# Reading the interface between a minibinder and CpxR

A methionine projects from a helix of CpxR, a bacterial two-component response regulator, and offers a greasy side chain in a neighborhood rich in arginines. Our subject is a series of variants of a 94-residue minibinder facing this site.

Target sequence: MRRSHWSEQQQSSDNGSPTLEVDALSLNPGRQEASFDGQTLELTGTEFTLLYLLAQHLGQVVSREHLSQEVLGKRLTPFDRAIDMHISNLRRKLPERKDGHPWFKTLRGRGYLMVSAS

Starting binder: SLRLTRKEFFKLMKRNGVESESYISTGLEFFDAHQEKMGIPPGKKVSRDEFMDFLRKQERWLLEEMKEEEESEEELEEFRRFFRIMMRVLRSLQ

Computed backbone of the complex, before any changes:
Amino acid sequence: MRRSHWSEQQQSSDNGSPTLEVDALSLNPGRQEASFDGQTLELTGTEFTLLYLLAQHLGQVVSREHLSQEVLGKRLTPFDRAIDMHISNLRRKLPERKDGHPWFKTLRGRGYLMVSAS
Amino acid sequence: SLRLTRKEFFKLMKRNGVESESYISTGLEFFDAHQEKMGIPPGKKVSRDEFMDFLRKQERWLLEEMKEEEESEEELEEFRRFFRIMMRVLRSLQ
């Protein structure tokens, strides 16, 4: 699959994959670690993967179809709320941003985005 | 004390007449998420009652968020129906 090839390209550069930073959040793919203001967050592997993918596309909508395929390895089916569950759980683990912006915005019928800093 | 594996949960859904591919897939993902959160290796059993408690929390949180996002009453009711079915399925475990 073409998306599978793209995903393997990203995994093969994991040693070179950057630590991403948004507000006080730091995401280290080499350690599979997320921290906020220096404090480690207790994320599942699925939650880390989801968070990192959204951060890679900071400010851009990522479709629920794309999220399901890349994070869960599953094709999205009608009335499938698995991604929404993981987003909800992730929201509850993330501290409030220091800049006052929400972490995620839901775009009904399109997907989710991580809100960029102003 | 009742416990089940992922495969047993799948079979239990089928035995209870759940035919929707979407309901089965979503149910299995909720199982997987619960198992991952509890640190239980794939293929091992989880407690039926703890999984039911997890589902109740997920239902509450997601319905709250769907309402904030102004999802239609039809969408909300379909989601409530999904959880009602999952609870019925799990209560049938012997």

All structures and binding changes here come from a computational model of the interface, and none is measured. Each design mutates the baseline, meaning the best binder so far. Residues belong to the binder unless labeled as the target's.

## Helix 2 and its neighbors

Put simply, T26R/F79W is predicted to make this binder stick far less tightly. T26 on helix 2 grazes target F79, D80 and R81, while binder F79 on helix 4 rests against target R81. The mutant cannot be placed reliably. Crowding or charge repulsion is plausible, but we cannot separate the two mutations.

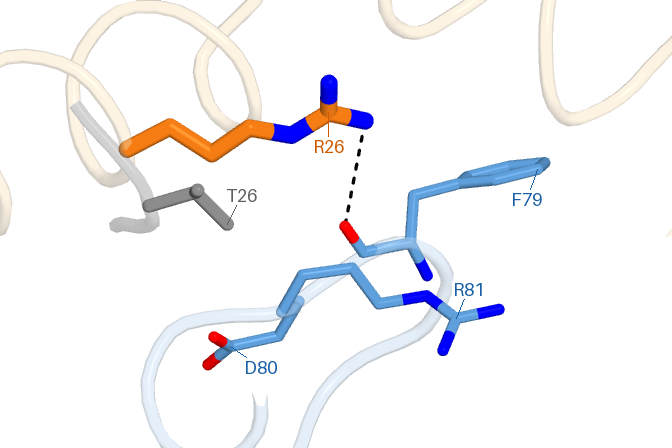
T26R beside target F79, D80 and R81, with the old side chain gray, the new one orange and target residues blue. Here and below, any dashes link polar atoms that lie close in one sampled model; the discussion ignores those that don't recur across predictions.

With F30W/E70D included, the binder is expected to track the baseline closely. Either ring at position 30 lies against target M85, and loop residue 70 goes from brushing target R108 to making a backbone hydrogen bond with it. The larger ring seems to fit, but neither mutation is kept.

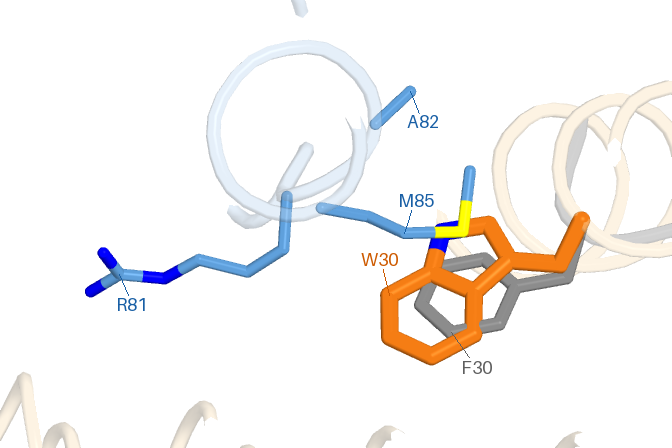
F30W with target R81, A82 and M85.

There is reason to expect that E29S makes binding stronger. This helix 2 glutamate touches target L72 and A82, forms a salt bridge with target K74 and hydrogen-bonds to target H86. Serine makes only a hydrogen bond to that lysine. Perhaps partly burying a carboxylate costs more than its contacts repay. E29S joins the baseline.

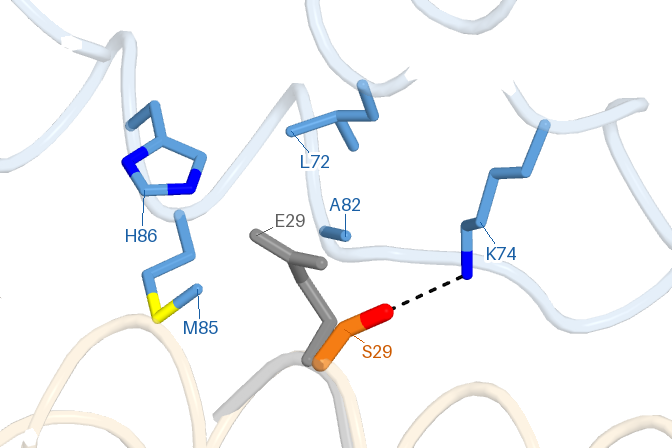
E29S among target L72, K74, A82, M85 and H86.

## Helix 3 and the basic patch

The predicted outcome of F30H/M66R is a greatly destabilized complex. F30 covers target M85, and M66 on helix 3 leans on target R81. No dependable bound arrangement emerges for the mutant. Either change could be responsible: histidine brings polarity to a greasy contact, and arginine brings positive charge toward another arginine.

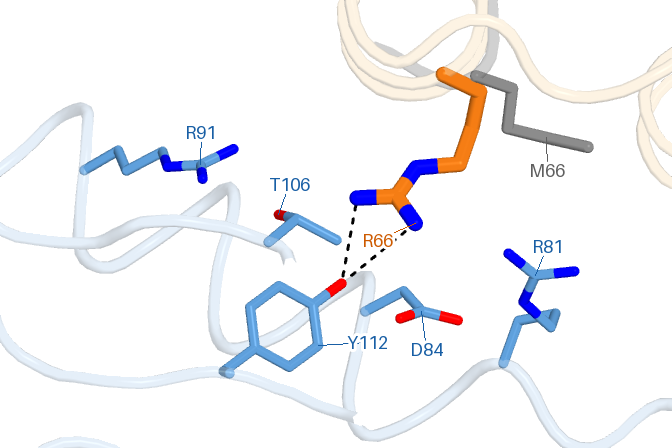
M66R near target R81, D84, R91, T106 and Y112.

In short, E69D leaves modelled binding about as tight as before. Glutamate at the end of helix 3 touches target T106, and the shorter aspartate keeps that contact while adding a hydrogen bond. An extra bond need not pay when water offers the same, and the baseline stands.

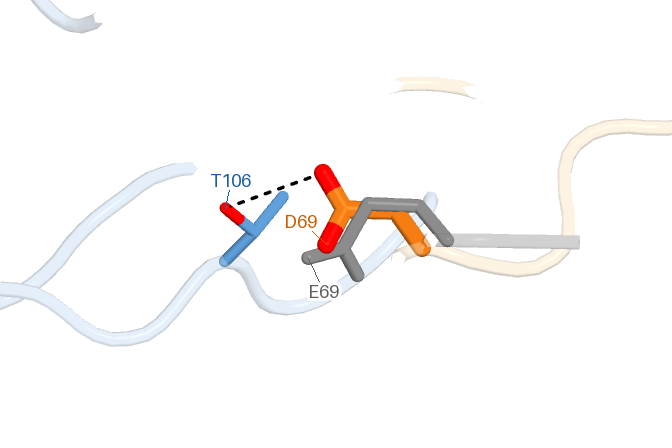
E69D next to target T106.

As long as it carries Y23L/E65V, the binder is predicted to fall far short of the baseline. Y23 on helix 2 meets target F79, while E65 on helix 3 hydrogen-bonds to target S88 and pairs with target R91. Neither replacement holds a lasting contact, and salt bridges from E64 to target R92 and E75 to target R108 also disappear. Two patches suffer together, so the blame cannot be divided.

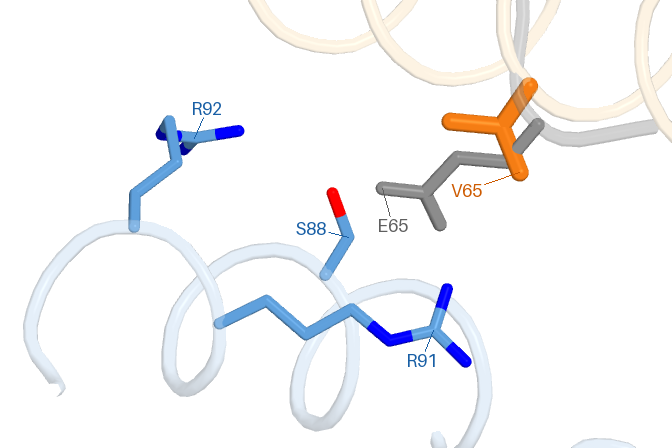
E65V facing target S88, R91 and R92.

## The rim of the interface

We can expect E78W to make binding much weaker. On helix 4, E78 lies against target F79, whereas tryptophan settles on target R81. Elsewhere, S25 switches its hydrogen bond from target K74 to target D80, S22 loses its bond to target T77, and L62 leaves target M85. The bulky ring seems to shift the binder's seating.

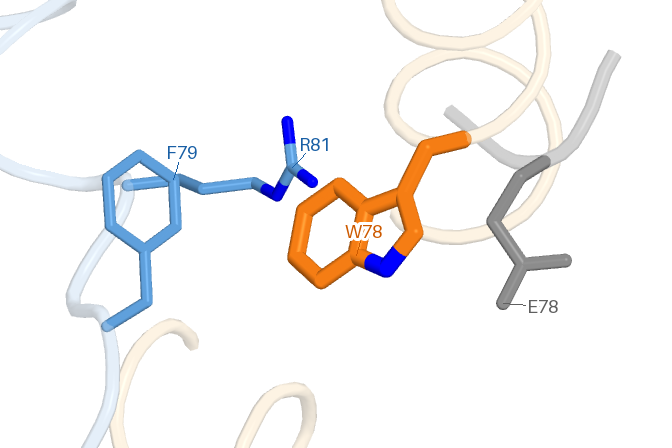
E78W with target F79 and R81.

The computed outcome of W61L is a complex of essentially unchanged stability. Leucine on helix 3 rests against target R92, as tryptophan does. E64 loses its salt bridge to that arginine, while S22 gains contact with target T77. The baseline keeps W61.

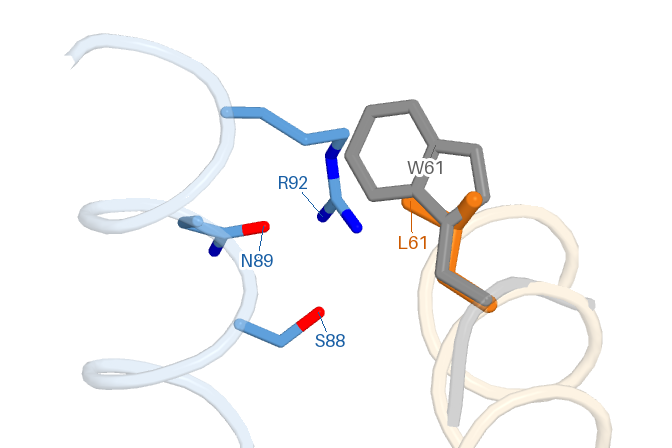
W61L beside target S88, N89 and R92.

Put simply, W61F is predicted to make the binder stick much as before. Phenylalanine also lies along target R92. Since all three side chains perform alike, a moderate hydrophobic surface against the arginine's stem is probably enough.

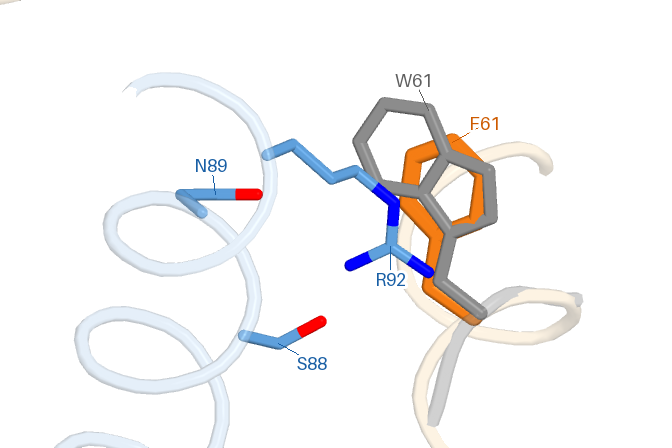
W61F beside target S88, N89 and R92.

With E75S in place, the binder is expected to stay level with the baseline. Helix 4 gives up a salt bridge to target R108, and the serine only skims target R81. That bridge apparently adds little net stability, as is common for exposed ion pairs. E75 stays.

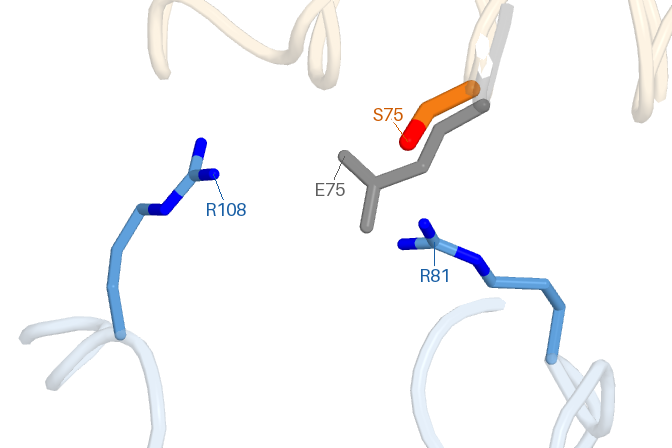
E75S near target R81 and R108.

There is reason to expect that E70A makes binding neither stronger nor weaker. In the loop between helices 3 and 4, both residues hardly reach target R108, so there seems little to lose. The mutation is not carried forward.

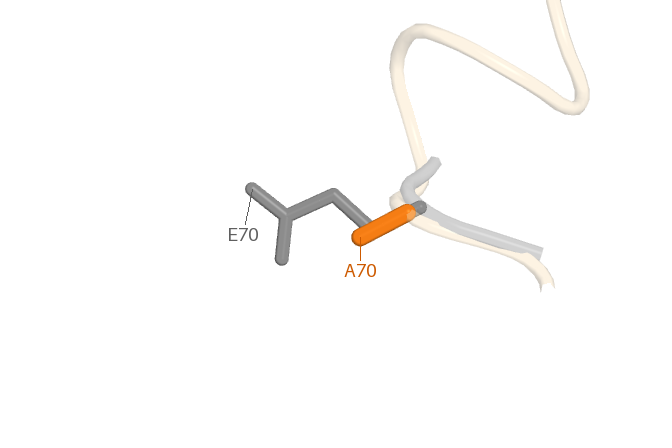
E70A, with no target residue close enough to be drawn.

## Around the target's M85 and R81

The modelled outcome of F54I/E70R is a less stable complex. F54 on helix 3 reaches target M85, but isoleucine makes no sustained contact. Residue 70 remains at the fringe of target R108. Lost packing is the likelier cause, although the charge reversal near a basic surface may contribute.

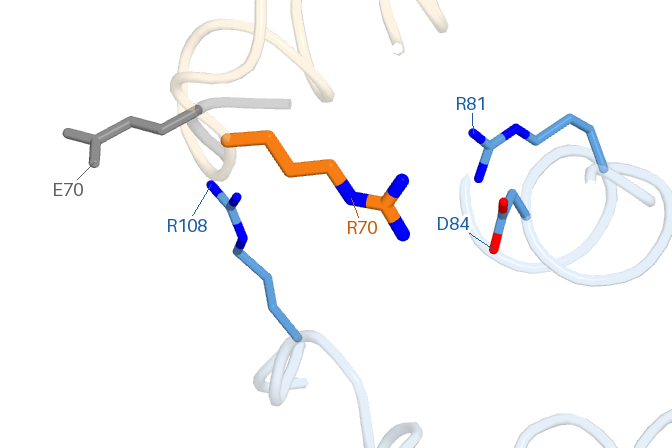
E70R with target R81, D84 and R108.

In short, F30L/E78R is predicted to loosen the binder's grip severely. In the baseline, F30 contacts target M85 and E78 contacts target F79. The mutant has no trustworthy docked structure, so contacts cannot tell us whether the missing ring or the added positive charge matters more.

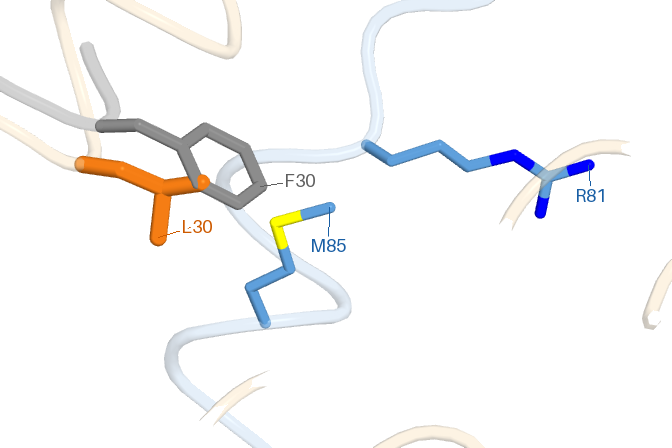
F30L with target R81 and M85.

As long as E65D/M66Y is included, the binder is expected to outbind the baseline. D65 keeps the hydrogen bond to target S88 and pairs with target R92 as well as target R91. Where methionine leans on target R81, Y66 presses against target D84 and hydrogen-bonds to it.

Nearby, W61 gains contact with target N89 and a backbone hydrogen bond with target R92. These gains apparently outweigh the loss of the E71 salt bridge to target R81 and the approach of K37 to the like-charged target K93. Both mutations enter the baseline, and the credit belongs to the pair.

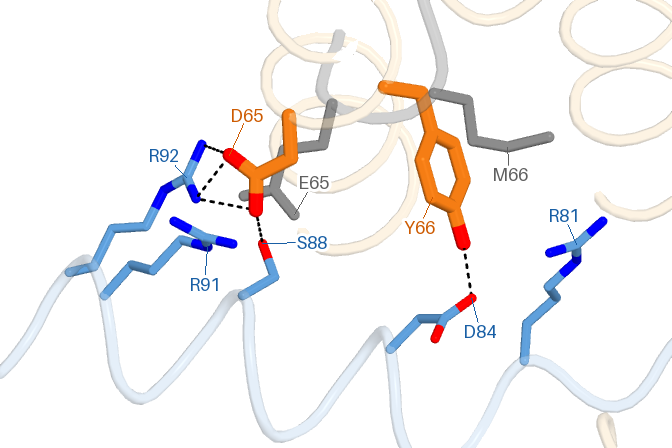
E65D/M66Y among target R81, D84, S88, R91 and R92.

We can expect E70G/F79T to strengthen binding. Residue 70 has no persistent contact before or after, while T79 replaces ring packing on target R81 with a hydrogen bond. E75 now pairs with that arginine too, and K37 moves away from target K93, although links from E21 to target R75 and S22 to target T77 are lost. Polar partners may suit target R81, or glycine may relax the loop. Both mutations are carried forward.

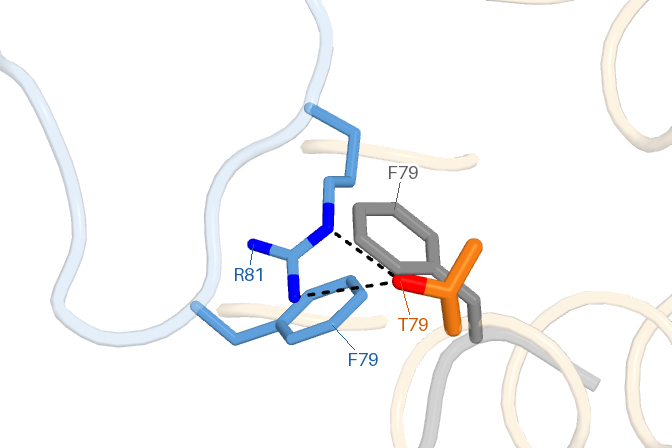
Binder mutation F79T beside target F79 and R81.

The predicted outcome of Y66F/E71L is a complex about as stable as the baseline. F66 still lies against target R81 and D84 but lacks the hydroxyl that bonds to both. L71 gives up contact with target R108, the E75 bridge to target R81 breaks, and K37 again nears target K93. The ring at 66 may matter more than its hydroxyl, unless E71L masks a loss. Neither mutation is adopted.

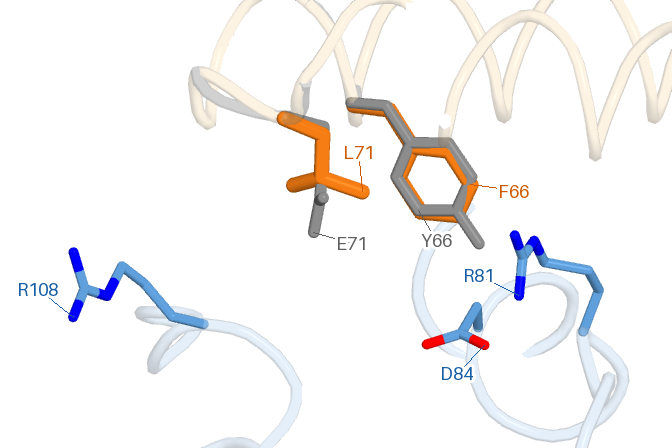
Y66F/E71L with target R81, D84 and R108.

Put simply, F30W/F54N is predicted to make the binder stick far less tightly. W30 preserves packing against target R81 and M85, but N54 loses touch with the methionine. T26 also releases target F79, and W61 leaves target N89. Because an earlier design tolerates F30W, suspicion falls on the small, polar asparagine, though it is never tested alone.

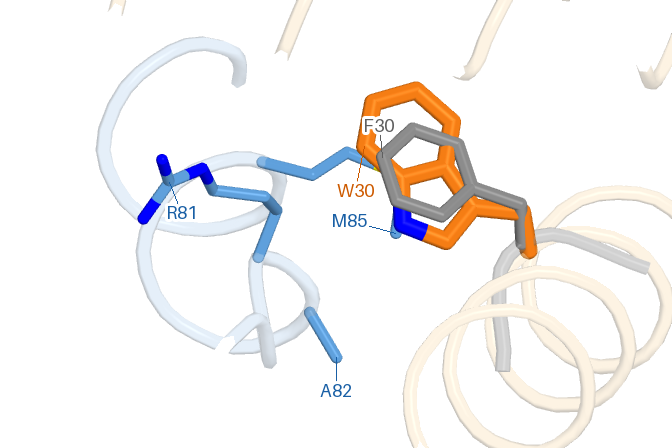
F30W with target R81, A82 and M85.

## What the CpxR surface asks of a binder

The best design is E29S/E65D/M66Y/E70G/F79T. It is predicted to bind far better than the start, with a confidently modelled interface.

Final binder: SLRLTRKEFFKLMKRNGVESESYISTGLSFFDAHQEKMGIPPGKKVSRDEFMDFLRKQERWLLEDYKEEGESEEELEETRRFFRIMMRVLRSLQ

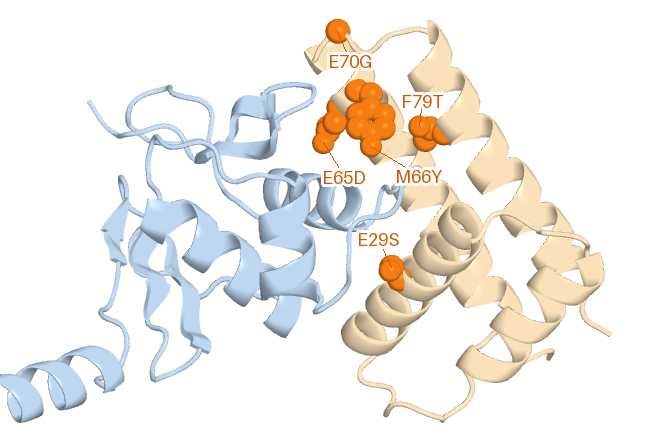
The whole final complex, with the target pale blue, the binder pale orange and side chains that differ from the start as orange spheres.

The predictions favor a largely hydrophobic enclosure for target M85, built from F30, A33, F54, Q58 and L62, with aromatic rings at 30 and 54. Target F79 receives a second cradle from S22, Y23, T26, E78 and F82. E36, never varied here, hydrogen-bonds to the backbone of target G45 and T46.

Around these contacts, the predictions favor acidic and polar partners for the target's arginines: E64, D65 and E69 for target R91 and R92, and E75 and T79 for target R81. They also favor a small serine at 29 and, in company with D65, an aromatic ring at 66. Position 61 accepts several hydrophobic side chains, while 69, 70 and 75 allow some variation.

The predictions argue against tryptophan at 78. With less certainty, since these mutations come in pairs, they also favor avoiding the loss of rings at 23, 30 or 54, the removal of the acid at 65, and new arginines facing this already basic surface.